Q: The target is an IPExxxVDY family protein with this sequence: MATVKLSLNTDQITEEFFEDTKLLGIVTTVKDYKFCWNLNNLLELDFRINHEIEIKLKRKRRLYFFSVYEYRDPNSSLCHYLYNNLHDGEFLLPEFKHLDFLWLMKNDTVTDDYLEQVKAWLREIPGVQLITELTNEKIKNKDYLIF

The starting design is a 77-residue minibinder: MTIEEAKKEGKEVLKEYYGDISEEELEKELKEVIDEDYLKLSEEERESFYKFILENFDYEKEPLGKVEILIYERLNN

Co-folded model of the target and the binder:
Amino acid sequence: MATVKLSLNTDQITEEFFEDTKLLGIVTTVKDYKFCWNLNNLLELDFRINHEIEIKLKRKRRLYFFSVYEYRDPNSSLCHYLYNNLHDGEFLLPEFKHLDFLWLMKNDTVTDDYLEQVKAWLREIPGVQLITELTNEKIKNKDYLIF
Amino acid sequence: MTIEEAKKEGKEVLKEYYGDISEEELEKELKEVIDEDYLKLSEEERESFYKFILENFDYEKEPLGKVEILIYERLNN
């Protein structure tokens, strides 16, 4: 029986997961369910919790489970994933404690023009205060986003 | 029923769930549940919000979704 392959190839799995991705960090005054509903209602998106995606994180002798909202673009291969960066007092990306949500775009090319359009859309969402792009070199714990 | 009466019921739900929450923190949480923007929503938008919470919210982990549903049902009955 082969040993656990993932422990031997973690850097490769991380590189493959984040190939051709864009990640936004968002600061907002509203709760996750209201923010997600605002995205769907105002931008005509269809974010839904994907119950098959659950991020498990062990911190302070306790397990934390982070749900992920998913929206598959009907007109392309692009998938959108919304992570809550805070749950029950624990951060998914602890180096970014000021960010409330993380928006990952994956599975298709995201042009700079499209990304600027998404940022412009986000600025119209009630309660959005800051939008920042999180590039690979800025993220210390990006393996916590892998599912 | 009024919004204030609905919020009073929501407050009791939060107190039961958290136990040790201060009145200041409780009022802060309730302000985010029903705010000025919610009151501006159409009936159709309020129903859409209610359905979204029912379909996507984990009641056992987050009492605020339960409070939202309670308030919606009181305001529309």
């Amino acid at each position: 029986m082969a040993t656990v392959k993932l422990s031997l190839n973690t850097d490769q799995i991380t590189e493959e997961f984040f190939e051709d991705t864009k990640l936004l960090g968002i600061v907002t005054t509203v709760k996750d369910y209201k923010f997600c509903w605002n995205l769907n209602n105002l931008l005509e998106l269809d974010f839904r919790i994907n119950h098959e995606i659950e991020i498990k994180l062990k911190r302070k002798r306790r397990l934390y489970f982070f749900s992920v909202y998913e929206y598959r673009d009907p007109n392309s291969s692009l998938c959108h994933y919304l992570y809550n960066n805070l749950h029950d007092g624990e951060f998914l990306l602890p180096e970014f404690k000021h960010l409330d949500f993380l928006w990952l775009m994956k599975n298709d090319t995201v042009t700079d023009d499209y990304l600027e359009q998404v940022k412009a859309w986000l600025r119209e969402i009630p309660g959005v205060q800051l939008i920042t792009e999180l590039t690979n070199e800025k993220i210390k714990n990006k393996d916590y986003l892998i599912f | 029923m009024t919004i204030e009466e609905a919020k009073k019921e929501g407050k009791e739900v939060l107190k039961e769930y958290y136990g040790d929450i201060s009145e200041e923190e409780l009022e802060k949480e309730l302000k985010e549940v029903i705010d000025e923007d919610y009151l501006k929503l159409s009936e159709e938008e309020r129903e859409s919000f209610y359905k979204f919470i029912l379909e996507n919210f984990d009641y056992e982990k987050e009492p605020l979704g339960k409070v939202e549903i309670l308030i919606y049902e009181r305001l529309n009955n």

How does it sit on the target?

A: The structures are computed, and every outcome comes from comparing predicted interfaces, with nothing measured. The binder's third helix lies against a target helix bearing two aromatic residues, Tyr33 and Trp37. Binder Phe49 and Phe52 touch both. Binder Ile53, Phe57 and Glu68 gather around the tyrosine, and Leu41, Glu45 and Ser48 around the tryptophan. Salt bridges join binder Asp35, Glu55 and Lys61 to target Lys34, Arg48 and Glu54, respectively.

Q: Is binding enhanced by the binder swap Phe49Leu?

A: No, predicted binding is essentially unaltered. From helix 3, leucine reaches target Tyr33, Lys34 and Trp37 just as phenylalanine does, which suggests that a smaller hydrophobic side chain can do this job. The salt bridges around target Lys34 rearrange, and the starting design stays in place.

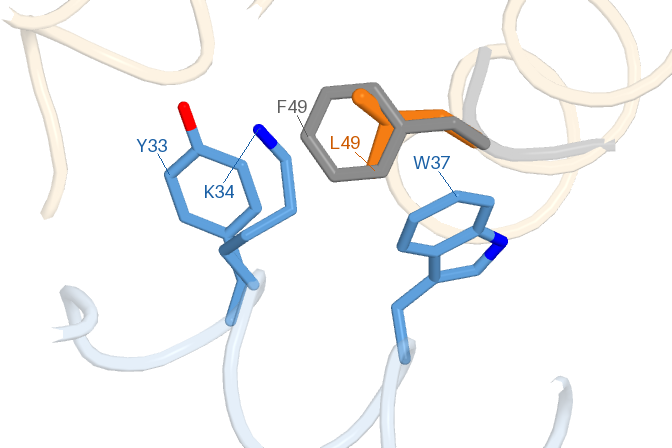
Phe49Leu beside target Tyr33, Lys34 and Trp37, with the old side chain gray, the new one orange and target residues blue. Here and below, any dashes link polar atoms that lie close in one sampled model; the text counts only contacts that most of the models share.

Q: Does Leu64Phe reduce how well the binder holds on?

A: No, the predicted hold becomes firmer. Leucine in helix 4 rests against target Lys31, and phenylalanine keeps that contact while also reaching target Tyr33. The broader ring probably helps bury the tyrosine. This mutant becomes the best design so far.

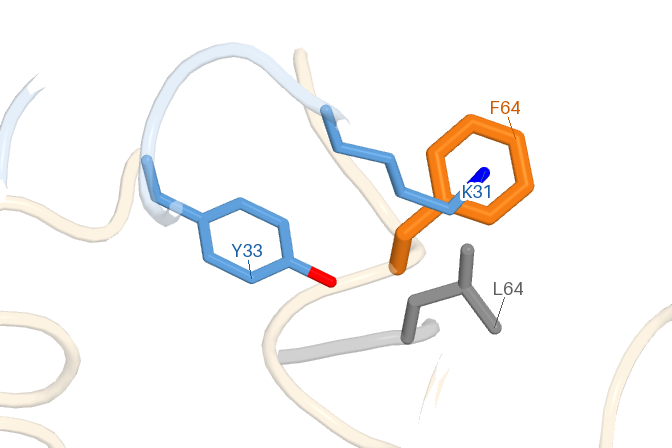
Leu64Phe with target Lys31 and Tyr33.

Q: Is Ile53Ser worth synthesizing if my goal is tighter binding?

A: Probably not; predicted binding looks unchanged. Isoleucine in helix 3 touches target Tyr33, whereas the small, polar serine finds no lasting partner. That contact seems dispensable, or is offset by shifts elsewhere. Ile53 stays.

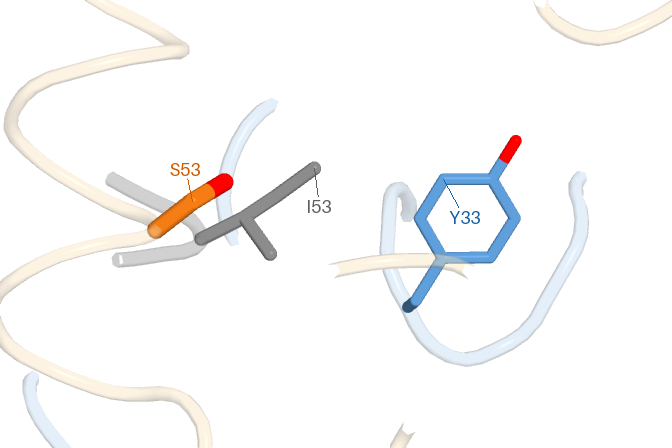
Ile53Ser with target Tyr33.

Q: Can Asn56Tyr out-bind the best design so far?

A: No, it is predicted to fall short. Asparagine at the end of helix 3 lies against target Arg48 and Ile49 and hydrogen-bonds to the latter's backbone. Tyrosine keeps the arginine contact and has a backbone-to-backbone hydrogen bond with the isoleucine, but no longer nestles against it. The ring may be too bulky for this target loop, and the swap is dropped.

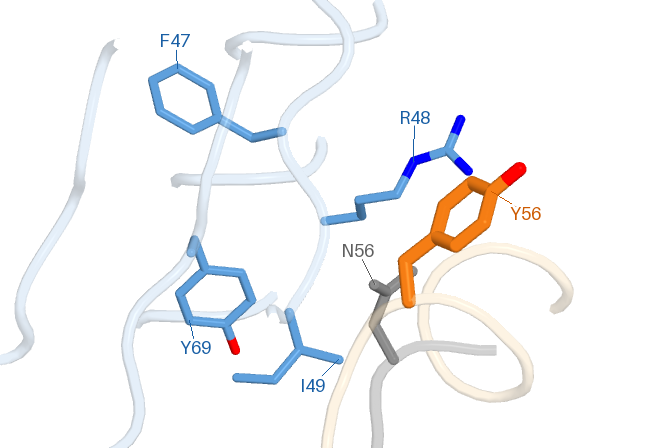
Asn56Tyr with target Phe47, Arg48, Ile49 and Tyr69.

Q: Do Tyr38Lys and Glu62Ser together enhance binding?

A: No, predicted binding is diminished. Serine in the binder's loop removes a negative charge near target Asp32. In helix 2, however, a tyrosine that only grazes target Lys34 becomes a lysine, setting two positive charges close together. The new repulsion may outweigh the relief, though the two effects cannot be separated. Neither swap is kept.

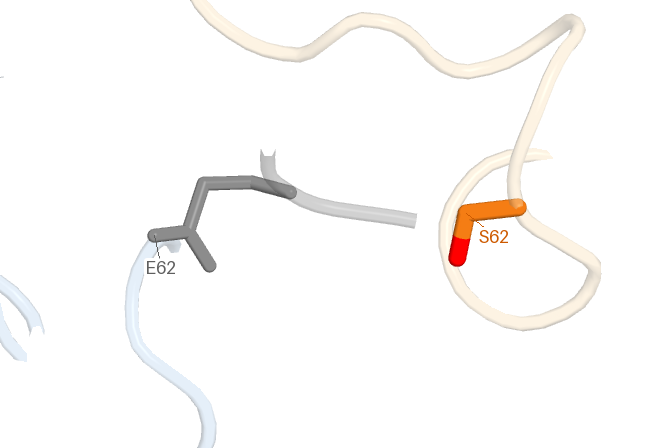
Glu62Ser, with the old binder laid onto the new pose and no target residue near enough to draw.

Q: Does Phe52Glu loosen the binder's hold?

A: Yes, the predicted hold is greatly reduced. Phenylalanine in helix 3 sits among target Tyr33, Cys36, Trp37 and Tyr69, and with glutamate the binder cannot be placed reliably. Burying a charge in that largely nonpolar patch is probably costly, as is losing the ring. Phe52 stays.

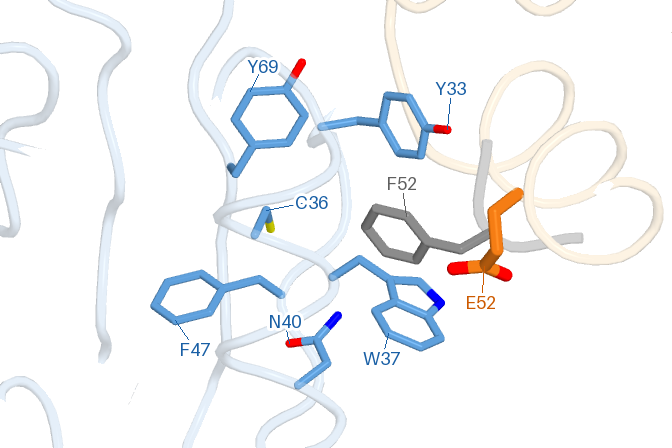
Phe52Glu with target residues including Tyr33, Cys36, Trp37 and Tyr69.

Q: Is Lys61Tyr worth making for tighter binding?

A: No, it is expected to bind worse. This loop lysine touches target Phe65 and forms a salt bridge with target Glu54. Tyrosine still meets both, but offers the glutamate only a neutral hydrogen bond. Losing the charge pairing may contribute, and the swap is set aside.

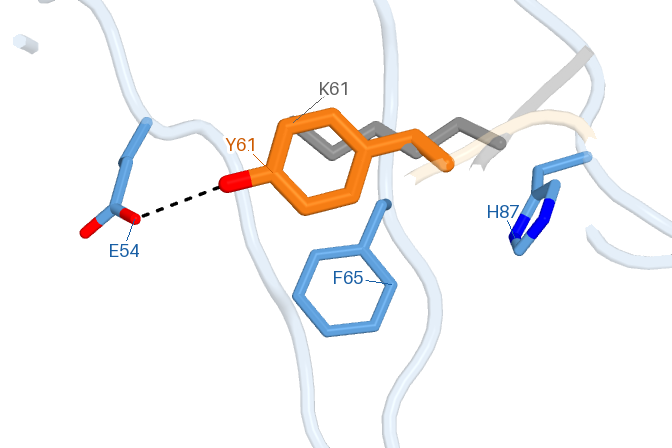
Lys61Tyr with target Glu54, Phe65 and His87.

Q: Can Glu45His beat the best design so far?

A: No, its predicted binding falls short. Both side chains reach from helix 3 to target Trp37, but only glutamate hydrogen-bonds to target Asn41. Histidine may suit that polar edge less well in shape or charge, so Glu45 remains.

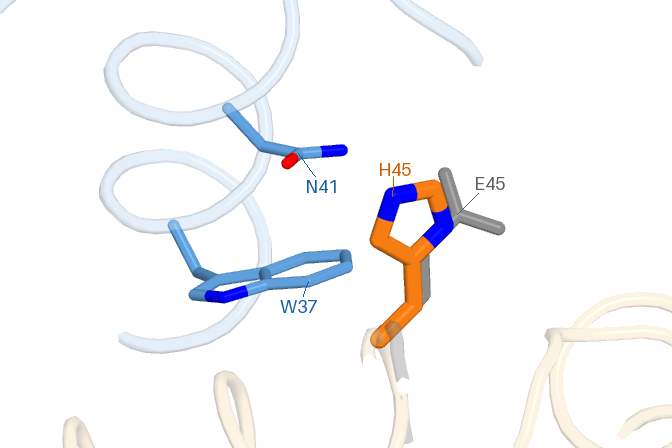
Glu45His with target Trp37 and Asn41.

Q: Is binding enhanced by Phe52Leu?

A: No, it is sharply diminished in the prediction, and the mutant is discarded. The phenylalanine's contacts with target Tyr33, Cys36, Trp37 and Tyr69 give way to an uncertain placement of the whole binder. Since leucine is nonpolar, hydrophobicity alone seems insufficient here. The patch may need a broad, flat ring.

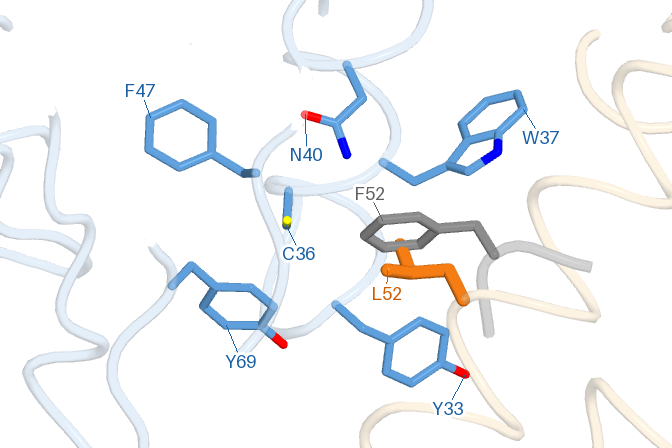
Phe52Leu with target residues including Tyr33, Cys36, Trp37 and Tyr69.

Q: Does Glu68Leu weaken the hold on the target?

A: Yes, the modelled hold is reduced. Glutamate in helix 4 both touches and hydrogen-bonds to target Tyr33, while leucine can only touch it. Binder Phe52 and Ile53 also lose contact with that tyrosine, although binder Val33 gains it. A polar partner may help position the ring, and Glu68 is retained.

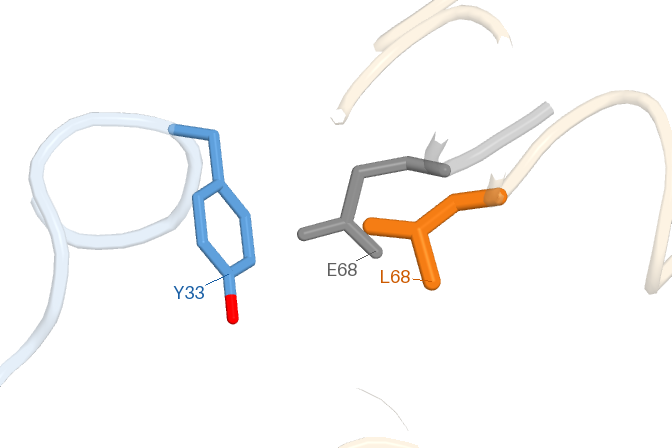
Glu68Leu with target Tyr33.

Q: Is a mutant with both Glu62Asp and Gly65Ala worth synthesizing?

A: Yes, likely so, as it is predicted to bind more tightly. Glycine in helix 4 only brushes target Tyr33, whereas alanine sets a methyl group against it, and alanine generally favors a helix too. The loop aspartate remains near the like charge of target Asp32. Binder Phe57 gains contact with that target residue, while binder Lys61 lets go of target Glu54 and Phe65, and binder Phe52 of target Tyr33. Neither swap can take the credit alone, and both are carried forward.

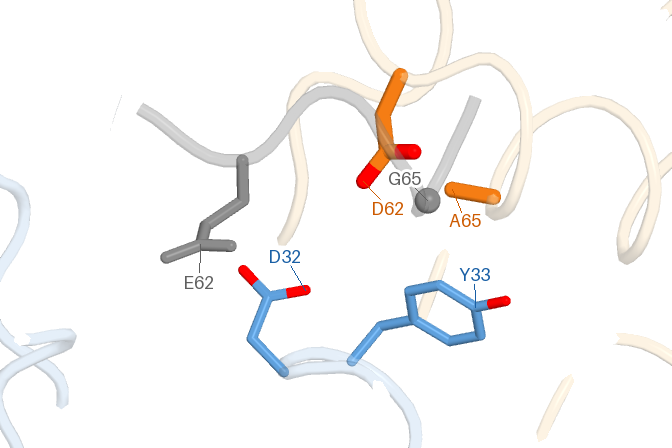
Glu62Asp and Gly65Ala with target Asp32 and Tyr33, the old binder laid onto the new pose.

Q: Can Phe57Ile out-bind that design?

A: No, the prediction is a tie. In this loop position, isoleucine keeps the contacts with target Tyr33 and Tyr69 but loses target Asp32, while binder Phe52 regains target Tyr33. A branched hydrophobic side chain appears adequate, but with no gain, Phe57 stays.

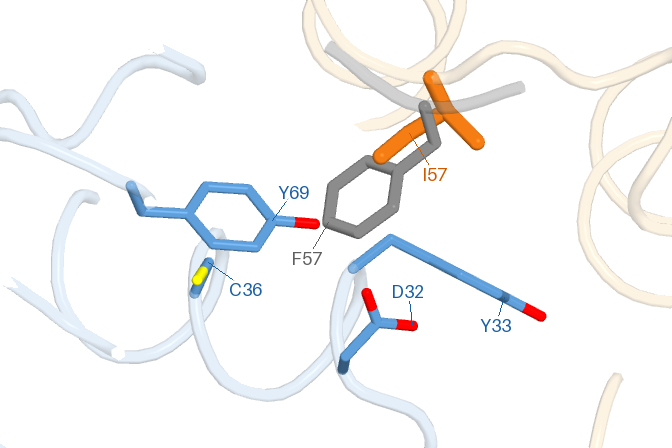
Phe57Ile with target Asp32, Tyr33, Cys36 and Tyr69.

Q: Does Ser48Leu enhance binding?

A: Yes, predicted binding is enhanced. Serine in helix 3 touches and hydrogen-bonds to target Trp37. Leucine gives up the bond but offers the indole ring more nonpolar surface, which may be the better trade. Elsewhere, binder Glu29 and Glu68 gain salt bridges to target Lys31 and Lys34, respectively. Binder Leu41 and Glu45 leave the tryptophan, and Glu45 loses its bond to target Asn41, so that bond seems unnecessary in this setting. Leu48 joins the best design so far.

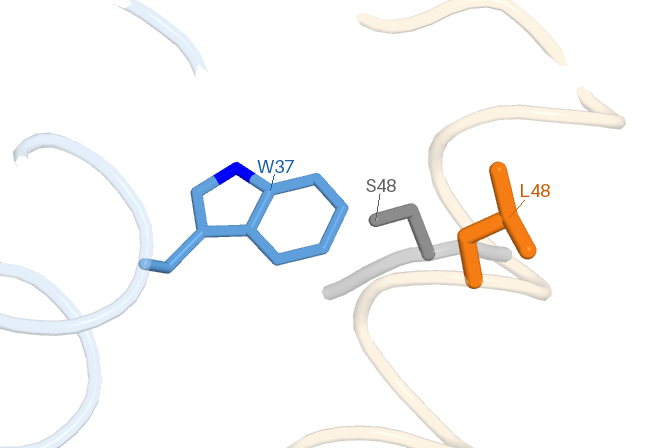
Ser48Leu with target Trp37.

Q: Does Lys61Arg reduce the binder's hold?

A: Yes, the predicted hold drops steeply. By now the loop lysine has no stable target contact, and arginine gains a salt bridge to target Glu54 and a contact with target Phe65. Those local gains do not explain the result. The cost may lie elsewhere: binder Glu55 loses its salt bridge to target Arg48, binder Asn56 its contact with target Ile49, and binder Phe64 its backbone hydrogen bond to target Tyr33. Lys61 stays.

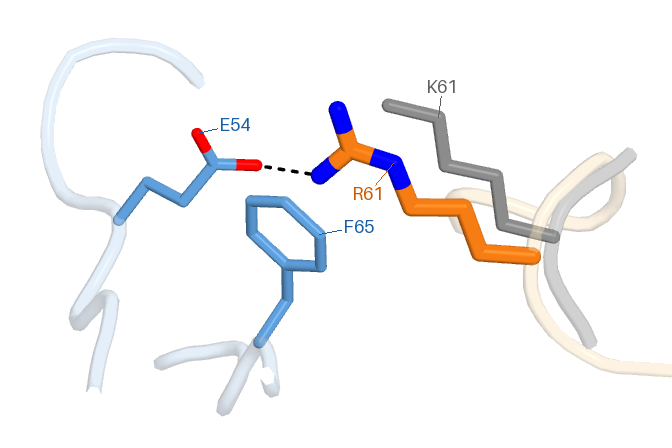
Lys61Arg with target Glu54 and Phe65, the old binder laid onto the new pose.

Q: Would Phe49Asn with Glu68Gln be worth making for tighter binding?

A: No, it is expected to bind far worse, and no dependable arrangement emerges. Before the swaps, binder Phe49 lies against target Tyr33 and Trp37, while binder Glu68 hydrogen-bonds to that tyrosine and pairs with target Lys34. Asparagine removes hydrophobic surface and glutamine removes the charge. Either or both could be responsible, and neither is kept.

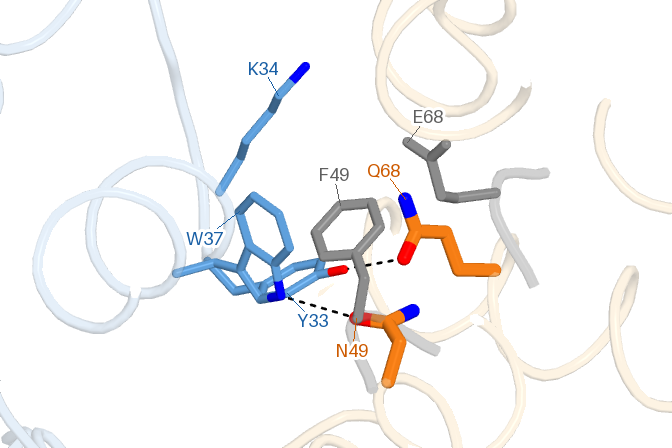
Phe49Asn and Glu68Gln with target Tyr33, Lys34 and Trp37.

Q: Can Ala65Trp out-bind the best design so far?

A: No, it is predicted to fall far short. Alanine in helix 4 fits against target Tyr33, and with tryptophan the binder's position becomes uncertain. A space that takes a methyl group probably has no room for an indole. Ala65 remains.

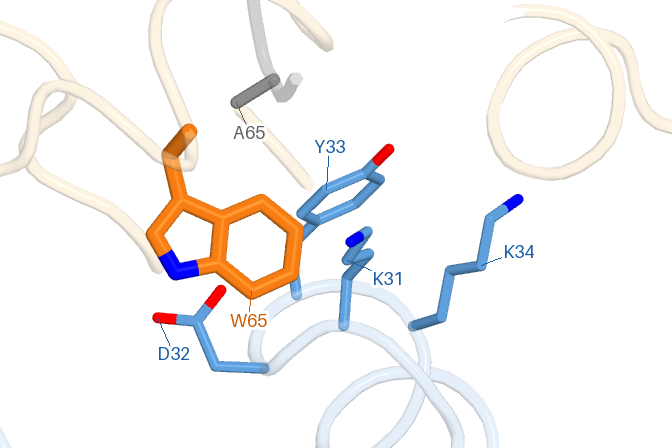
Ala65Trp laid onto the earlier design's pose, with target Lys31, Asp32, Tyr33 and Lys34.

Q: Is binding enhanced by Phe52Met?

A: No, computed binding is greatly diminished. Phenylalanine at this stage rests on target Cys36 and Trp37, and the methionine mutant has no trustworthy placement. As with leucine, a nonpolar chain seems a poor substitute for a rigid aromatic face. The swap is dropped.

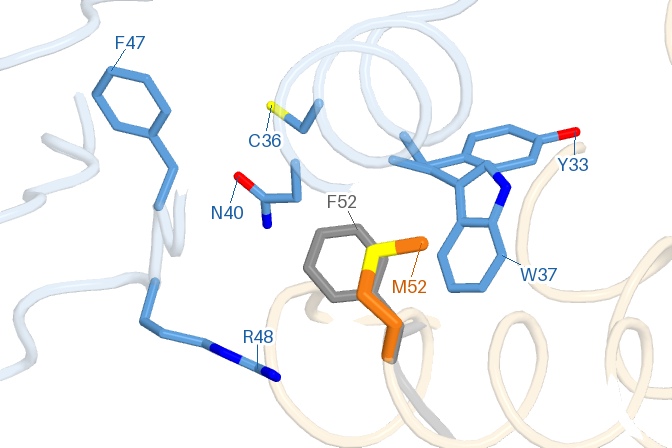
Phe52Met laid onto the earlier design's pose, with target residues including Tyr33, Cys36 and Trp37.

Q: Does Phe52Trp reduce the hold on the target?

A: No, the predicted hold becomes firmer. Tryptophan keeps target Cys36 and Trp37 and also reaches target Tyr33. Binder Phe49 regains target Lys34, binder Asn56 gains a backbone hydrogen bond with target Ile49, and polar contacts from helix 2 rearrange. Alongside glutamate, leucine and methionine, this suggests the patch prefers an aromatic ring and has room for a larger one. The swap is kept.

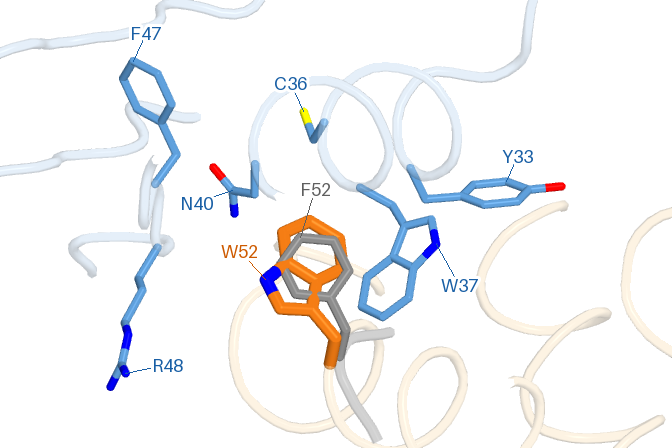
Phe52Trp with target residues including Tyr33, Cys36 and Trp37.

Q: Which design is best overall?

A: The one carrying Ser48Leu, Phe52Trp, Glu62Asp, Leu64Phe and Gly65Ala. It is predicted to bind far better than the start, with a confidently modelled interface. Its sequence is: MTIEEAKKEGKEVLKEYYGDISEEELEKELKEVIDEDYLKLSEEERELFYKWILENFDYEKDPFAKVEILIYERLNN

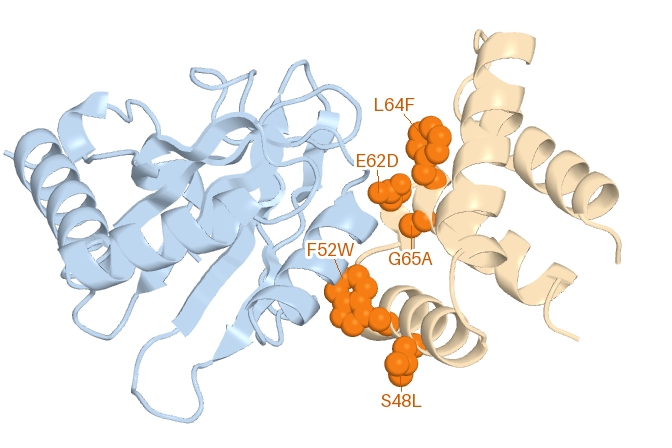
The whole final complex, with the target pale blue, the binder pale orange and side chains that differ from the start as orange spheres.

Q: What does this target want from a binder?

A: The predictions favor close hydrophobic cover over target Tyr33, Cys36 and Trp37. On the binder, that means an aromatic ring at 52, with tryptophan the best tried, and phenylalanine over leucine at 64. Position 65 seems to need a small residue, though alanine's gain is seen only together with Asp62. Binder positions 49 and 57 tolerate leucine and isoleucine, respectively. Leucine is favored over serine at 48, although its contact with target Trp37 does not persist in the final complex.

Around that core, the predictions favor keeping binder Glu45, Asn56, Lys61 and Glu68, the last as a hydrogen-bond partner for target Tyr33. In the best design, acidic side chains also face target Lys31 and Lys34. The changes they disfavor are a nonaromatic residue at binder position 52, a large ring at 56 or 65, tyrosine or arginine at 61 and, on the weaker evidence of paired swaps, a polar residue at 49 or a positive charge beside target Lys34.